Client: What is the target?

Consultant: It is a bacterial DUF1844 domain-containing protein, possibly just one domain of it. The site is a largely helical surface with neighbouring loops.

Client: Here is the target sequence: MPQGVDLEDLTPEERTRVEEAAREMAQVREQIASVPASEVIANHLMGFYELTAIHLSQDPPNLAEASVAIDAMRAVVEGLQGRLGNNEPTLVQALSQLQLAFVQLTDEHRGGNEAGARQAASARSDDDNPWTA

And here is the starting antibody Fv: VH: DVQLKQSGPGLVQPSQSLSITCTVSGFSLTSFYVHWVRQSPGKGLEWLGVIWKLGFPMYNAAFISRLTISKDNSKSQVFFKMNSLQANDTGIYYCGRGPLLNQMDYWGQGTSVTVSS VL: DIQMTQTTSSLSASLGDRVTISCRASQDISNSLNWYQQKPDGTVKLLIYYTNKLQSGVPSRFSGSGSGTDYSLTISNLEQEDIATYFCQQSSSLPLTFGGGTKLEIK

A model of the two together, with the target as the first chain:
Amino acid sequence: MPQGVDLEDLTPEERTRVEEAAREMAQVREQIASVPASEVIANHLMGFYELTAIHLSQDPPNLAEASVAIDAMRAVVEGLQGRLGNNEPTLVQALSQLQLAFVQLTDEHRGGNEAGARQAASARSDDDNPWTA
Amino acid sequence: DVQLKQSGPGLVQPSQSLSITCTVSGFSLTSFYVHWVRQSPGKGLEWLGVIWKLGFPMYNAAFISRLTISKDNSKSQVFFKMNSLQANDTGIYYCGRGPLLNQMDYWGQGTSVTVSS
Amino acid sequence: DIQMTQTTSSLSASLGDRVTISCRASQDISNSLNWYQQKPDGTVKLLIYYTNKLQSGVPSRFSGSGSGTDYSLTISNLEQEDIATYFCQQSSSLPLTFGGGTKLEIK
Repeated sequence: MPQGVDLEDLTPEERTRVEEAAREMAQVREQIASVPASEVIANHLMGFYELTAIHLSQDPPNLAEASVAIDAMRAVVEGLQGRLGNNEPTLVQALSQLQLAFVQLTDEHRGGNEAGARQAASARSDDDNPWTA
Repeated sequence: DVQLKQSGPGLVQPSQSLSITCTVSGFSLTSFYVHWVRQSPGKGLEWLGVIWKLGFPMYNAAFISRLTISKDNSKSQVFFKMNSLQANDTGIYYCGRGPLLNQMDYWGQGTSVTVSS
Repeated sequence: DIQMTQTTSSLSASLGDRVTISCRASQDISNSLNWYQQKPDGTVKLLIYYTNKLQSGVPSRFSGSGSGTDYSLTISNLEQEDIATYFCQQSSSLPLTFGGGTKLEIK
């Protein structure tokens, strides 16, 4: 454990800042705790989508790290089938898009056409966004 | 103390670009979404777009051709740029923090934008 | 896009009254509904999230209810500081969409 910083050792200004930060963290925790877990989990799955897209867009693409993020997203989507709420169809579609992009980049890596595959995956991200209703 | 402070010009000439900087304090941009919304007399409140925790932007389809949202996590700044403004783009522009993608729990003070004809 | 309708654009009430503001979605939003307060100076605050959860720091006289497509905000014991425009917002899907607002005035 790091050596402790006692609140009594802080200036009044420093103490006030620490207490405000703790109160604000508690407010965020209350918001999260007050909604269904499926909404919070869907939000985390959107984070896995973002992480995958970032790794696939690298030059060269980081397929190893992207596959970790895809596998994590897939495991949760499949494990919570029927329990992800309103976002489930969108999350299933997003996962399918990432899996397709990954396969395309893997195939073109073996064929030596990595630049084309990366540009194709990048070019589709905003126009084919599955989160736009 | 969570704050979002907005800058940027209040008067814009037609066909010019609007740039607004939302400077945040009391939280990290790597842990929260930041949304952009505007309020206009003709259309009320409209969602314009969002920047995700790792920097992925998403836009309302109606604005995607002329809107860019970006951020600098180290400076705690979110940047909003919209091109080709016209009179119906007049309104109040807000940034807002989202702890989840679907809500705005703290709002900036707003930037009043007038597009003179 | 999911359309949000607040059919009452303006509402007058007396101090101490119970006021209910209605909001309807064009499709089922499964309780993914937030309420915001915009004061006359333009400042906006989150009041209620996920239909009926009270945001920290919001007085308990505010409450929310509803399901499916029909939602409401209730203010019990109306106070002078509650003069504002109230907006509902669906959070079921992007783009986020807002009701047209209900301006609350004191008689």

How should I read your answers?

Consultant: All structures and effects come from computational prediction, and real binding may differ. Numbering runs sequentially along each chain. Binder residues carry HC or LC, for heavy or light chain; unlabelled residues are the target's. The parent sequence is the best design so far.

Client: Does HC L54G/M58Q make this a better binder?

Consultant: No, a much worse one is predicted, with no reliable bound structure. In the parent sequence, HC Leu54 rests against Glu50 and Ile54, and HC Met58 against Trp131. Glycine removes a side chain and glutamine adds polarity, so either could cost hydrophobic contact.

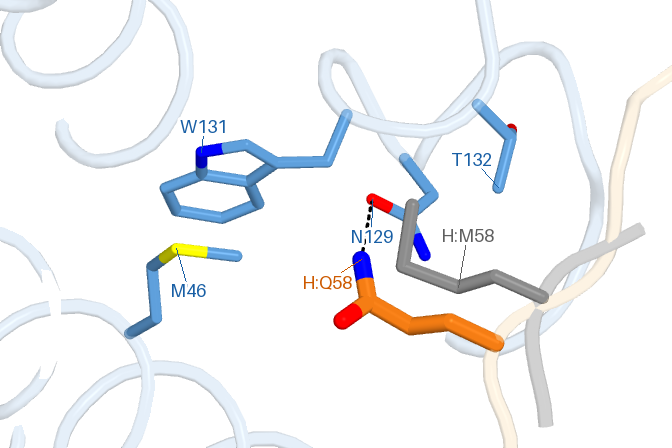
HC M58Q near Met46 and Trp131, with the old side chain gray, the new one orange and target residues blue. These views use one predicted model apiece and draw its polar contacts as dashes; some don't hold up in repeat predictions, and the text doesn't count them.

Client: What happens to binding if we go with HC G55E/L100P/D105E?

Consultant: Predicted binding gets far weaker, and the placement becomes uncertain. The HC Gly55 backbone normally hydrogen-bonds to Glu50, so glutamate there might bring like charges together. Proline could also distort the loop where HC Leu100 meets Asn43, while lengthening HC Asp105 could upset its hydrogen bond to Gln31.

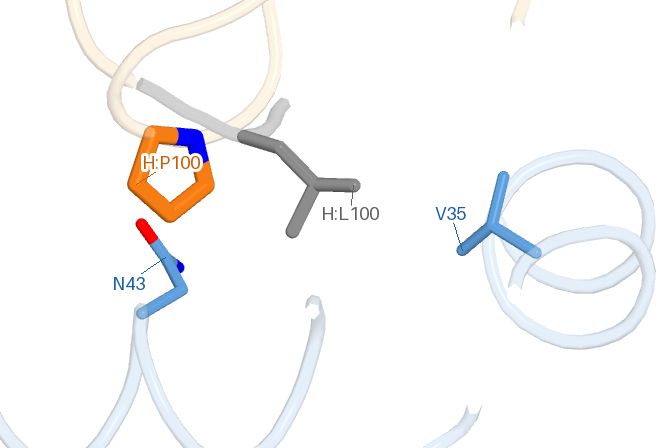
HC L100P, overlaid on the parent's pose, near Val35 and Asn43.

Client: Rate HC W52F with LC S93K as positive, negative or null for affinity.

Consultant: Strongly positive, by prediction, so this becomes the parent sequence. HC Phe52 keeps the tryptophan's contacts with Met46 and Glu50 but gives up Tyr49 and Trp131. HC Tyr33 leaves Asn43, while HC Ile64 and HC Thr68 pick up Arg124. The smaller ring may seat better, though LC Lys93 could contribute without any lasting target contact.

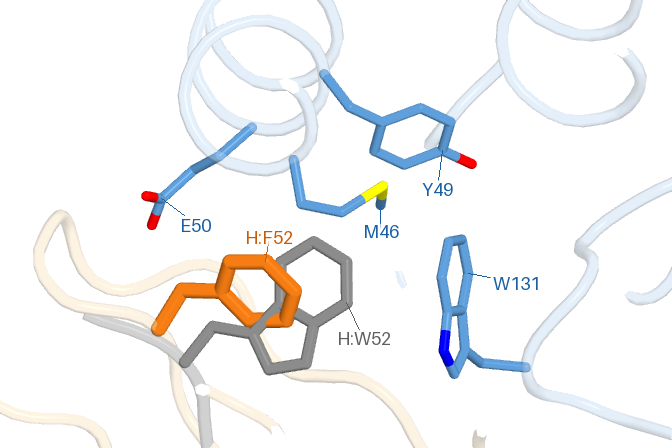
HC W52F among Met46, Tyr49, Glu50 and Trp131.

Client: Say what HC F52L/F56L with LC S32R does to the interaction.

Consultant: Nothing notable; the modelled interaction holds, and the parent sequence stays. HC Leu52 loses Met46, and HC Leu56 loses Ala121 and Ala123, though both still touch Glu50. LC Arg32 gains a salt bridge to Glu39, while HC Arg97 loses its bridge to Glu24. These shifts may cancel out.

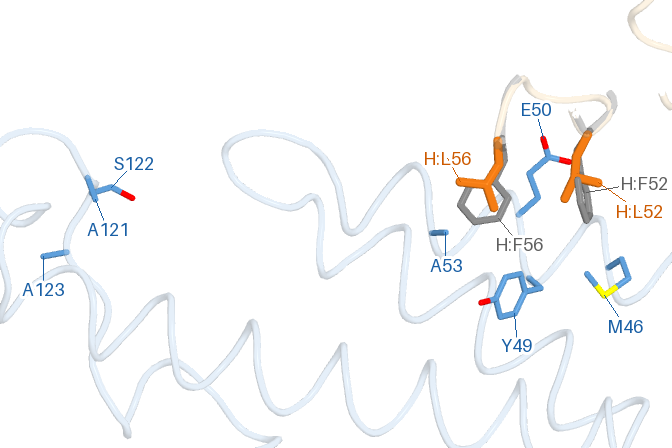
HC F52L/F56L near Met46, Tyr49, Glu50 and Ala53.

Client: Statement: HC L54P with LC Y49T/L94F would impair recognition of the target. True?

Consultant: True, predicted recognition suffers severely, and no dependable complex emerges. Proline lacks the backbone NH that HC Leu54 probably offers Glu50. Threonine may not reach Gln31 and Ser34 as LC Tyr49 does, and a ring replacing LC Leu94 might crowd Trp131.

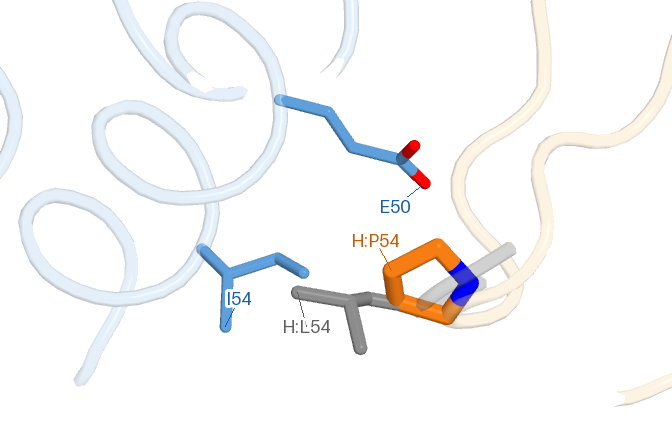
HC L54P beside Glu50 and Ile54.

Client: Is the binder better with HC F52Y/K53R/L101V?

Consultant: No, it is expected to be worse. HC Tyr52 still meets Met46 and Glu50, and HC Arg53, like the lysine, only grazes the target. HC Val101 keeps the backbone hydrogen bond to Asn43 but loses the leucine's contact with Met46. Shorter reach is one plausible cause, the added hydroxyl another.

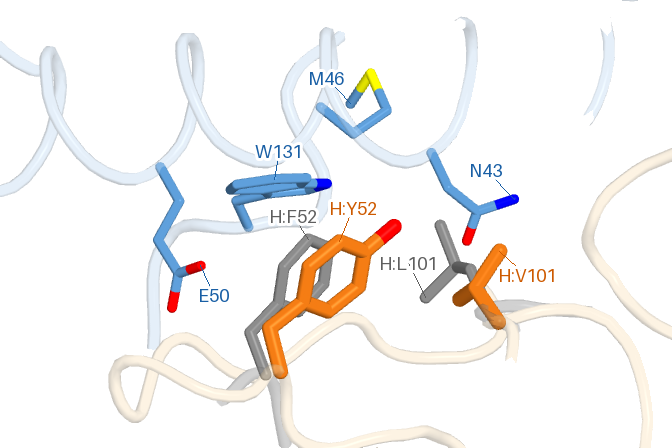
HC F52Y/L101V near Asn43, Met46 and Glu50.

Client: What happens with HC L54V and LC Y49V?

Consultant: Computed binding weakens greatly, leaving no trustworthy arrangement. Valine is hydrophobic but short, so it may replace neither HC Leu54 against Glu50 and Ile54 nor LC Tyr49 against Gln31 and Ser34.

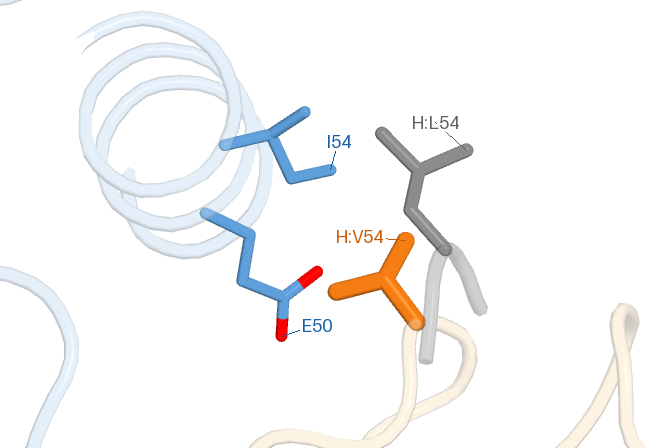
HC L54V beside Glu50 and Ile54.

Client: How do you rate LC S30G/S56Y for affinity?

Consultant: Positive, most likely, on the prediction, and both replacements carry forward. LC Tyr56 gives up the serine's hydrogen bond to Gln27 but still lies against it, perhaps offering a broader surface. LC Gly30 only brushes Asn86, as the serine does, and LC Tyr50 gains Glu39. Neither replacement can be credited alone.

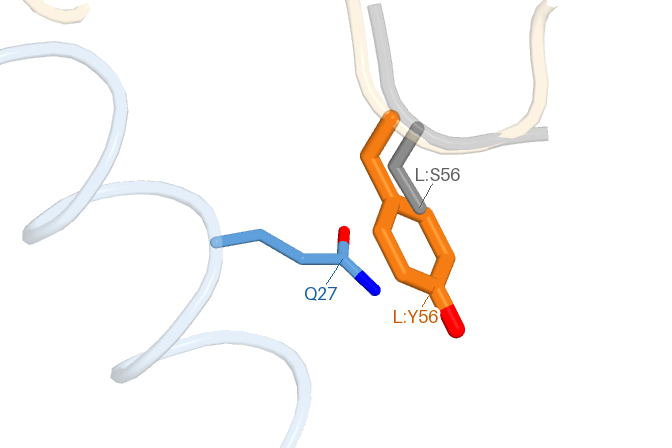
LC S56Y beside Gln27.

Client: Say what HC F52I/K53S/P99K does to the interaction.

Consultant: It loosens the modelled interaction drastically, with no convincing binding mode. Isoleucine removes the HC Phe52 ring from Met46 and Glu50, and serine removes a positive charge near Glu50. Lysine puts a charge where HC Pro99 skims Val28 and Gln31, which may suit that partly nonpolar surface poorly.

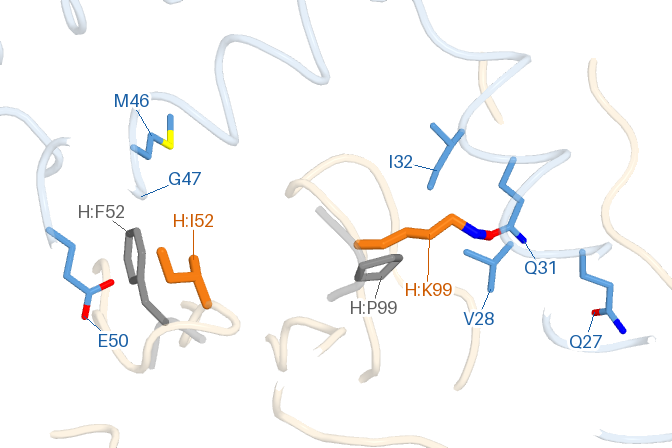
HC F52I/P99K near Val28, Gln31, Met46 and Glu50.

Client: Statement: HC F52Y/K53G would impair recognition. True?

Consultant: True, a large impairment is predicted. HC Tyr52 loses Met46 and scarcely reaches Glu50, while HC Gly53 has no lasting contact. LC Tyr49 also leaves Val35, and LC Tyr50 leaves Glu39. Tyrosine retains its contacts alongside HC Arg53, so the glycine may be unsettling the loop here.

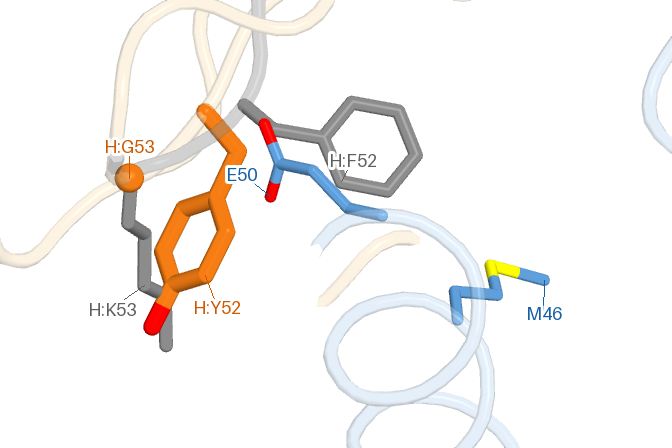
HC F52Y/K53G near Met46 and Glu50.

Client: Does HC P99I/L100M with LC N52S make a better binder?

Consultant: Yes, it is predicted to, and it becomes the parent sequence. HC Ile99 nestles against Val28, Gln31 and Ile32, where proline makes only glancing contact. HC Met100 keeps Asn43 and adds Val40. LC position 52 stays off the target, so fuller hydrophobic coverage is the likeliest explanation.

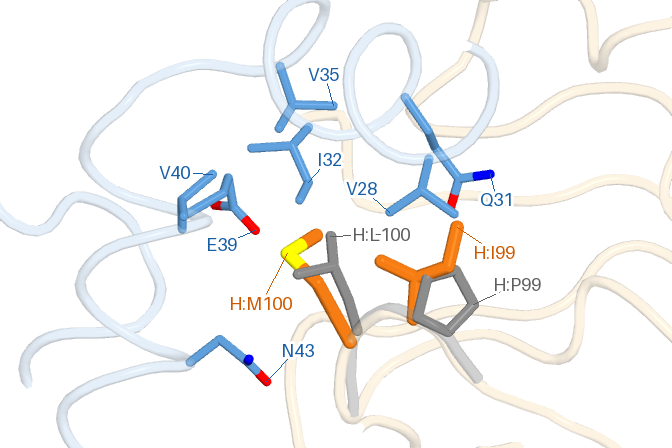
HC P99I/L100M near Val28, Gln31, Ile32, Val40 and Asn43.

Client: What happens if we go with HC Y33L and LC L94M?

Consultant: Predicted binding gets weaker. HC Leu33 loses the tyrosine's contact with Asn43, and LC Met94 shifts from Ala133 to Trp131. HC Trp47 and HC Met58 also release Ala133. New hydrogen bonds from HC Asn102 to Glu39 and Asn43 apparently fail to compensate.

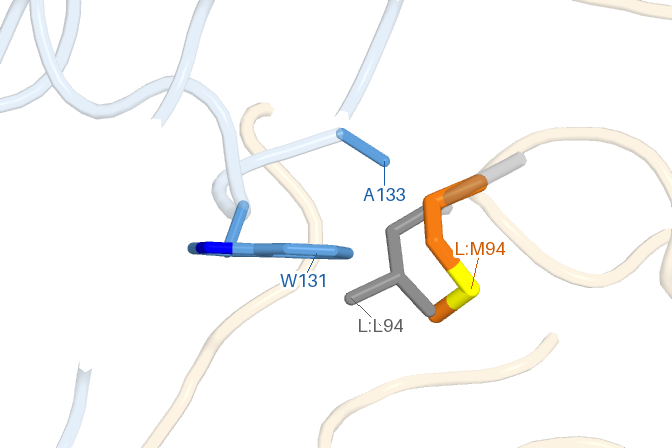
LC L94M near Trp131 and Ala133.

Client: Rate HC L54N with LC Y49S/Y56I for affinity.

Consultant: Strongly negative in the prediction, which finds no credible pose. Asparagine puts a polar group where HC Leu54 meets Ile54. The design also removes the LC Tyr49 ring from Gln31, Ser34 and Val35, and the LC Tyr56 ring from Gln27. Any of these could matter.

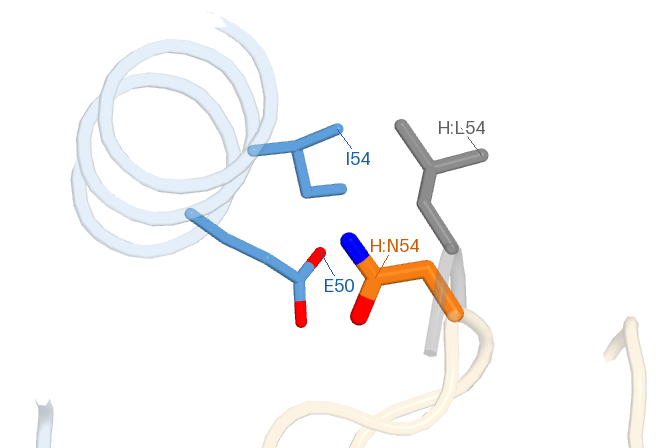
HC L54N beside Glu50 and Ile54.

Client: What does HC M58F/M100G do to the interaction?

Consultant: It is expected to hold about steady, so the parent sequence stays. HC Phe58 covers Tyr49, Trp131, Thr132 and Ala133, as methionine does. HC Gly100 loses Val40 and most contact with Asn43, but HC Asn102 gains a hydrogen bond to Asn43. A long side chain at HC position 100 seems dispensable in this pairing.

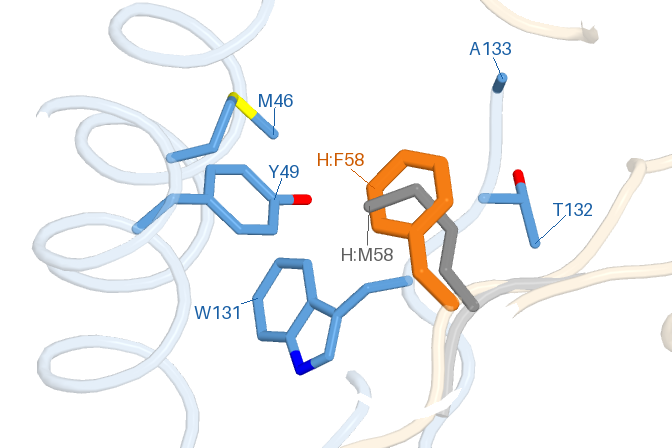
HC M58F near Tyr49, Trp131, Thr132 and Ala133.

Client: Statement: HC L54A/I99P/Q103G would impair recognition. True?

Consultant: True, modelled recognition is impaired. HC Ala54 keeps the backbone hydrogen bond to Glu50 but cannot reach Ile54. HC Pro99 loses the isoleucine's close fit against Val28, Gln31 and Ile32, and HC Gly103 drops a hydrogen bond to Gln31. Each loss may contribute.

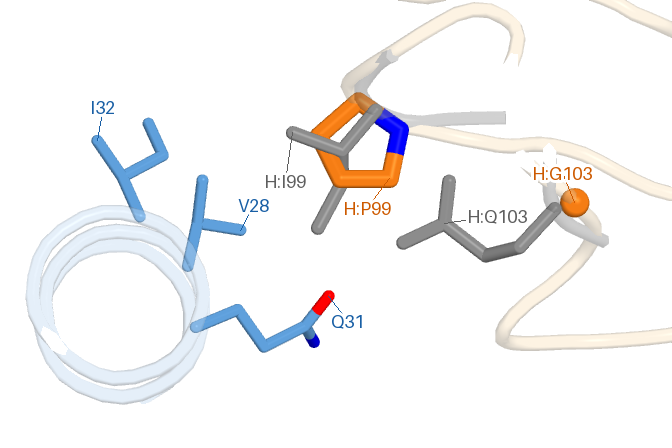
HC I99P/Q103G near Val28, Gln31 and Ile32.

Client: Which design is best overall?

Consultant: The one combining HC W52F/P99I/L100M with LC S30G/N52S/S56Y/S93K. It has a confidently modelled interface and is predicted to bind far better than the start.

Its sequence is: VH: DVQLKQSGPGLVQPSQSLSITCTVSGFSLTSFYVHWVRQSPGKGLEWLGVIFKLGFPMYNAAFISRLTISKDNSKSQVFFKMNSLQANDTGIYYCGRGIMLNQMDYWGQGTSVTVSS VL: DIQMTQTTSSLSASLGDRVTISCRASQDIGNSLNWYQQKPDGTVKLLIYYTSKLQYGVPSRFSGSGSGTDYSLTISNLEQEDIATYFCQQSSKLPLTFGGGTKLEIK

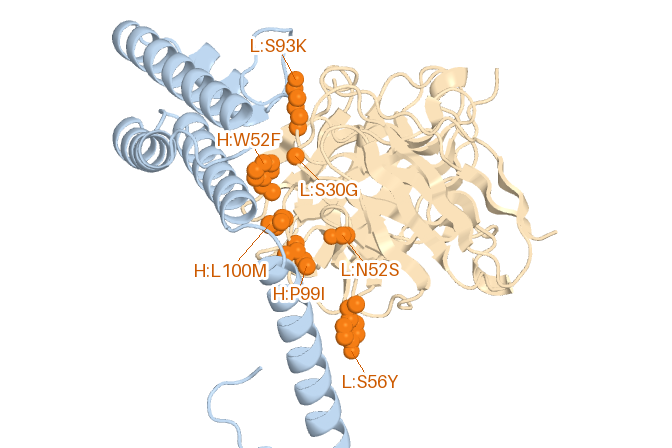
The final complex, with the target pale blue, the binder pale orange and side chains differing from the start as orange spheres.

Client: What does this target want from a binder?

Consultant: The predictions favor hydrophobic side chains along the helices, supported by backbone hydrogen bonds. Around Met46, Glu50 and Ile54, that means HC Phe52 and HC Leu54, with the backbone at HC positions 54 to 56 holding Glu50. HC Ile99 suits Val28 and Ile32, while HC Leu101 reaches Met46 and bonds to Asn43. LC Tyr49 and LC Tyr56 lie along the more polar stretch from Gln27 to Ser34, and methionine or phenylalanine at HC position 58 covers the Trp131 tail.

They disfavor designs that replace HC Leu54 with something smaller or polar, shrink LC Tyr49, or put tyrosine at HC position 52. Added charge at HC positions 55 and 99 also looks risky. Because replacements always come in groups, these preferences are inferences from combinations.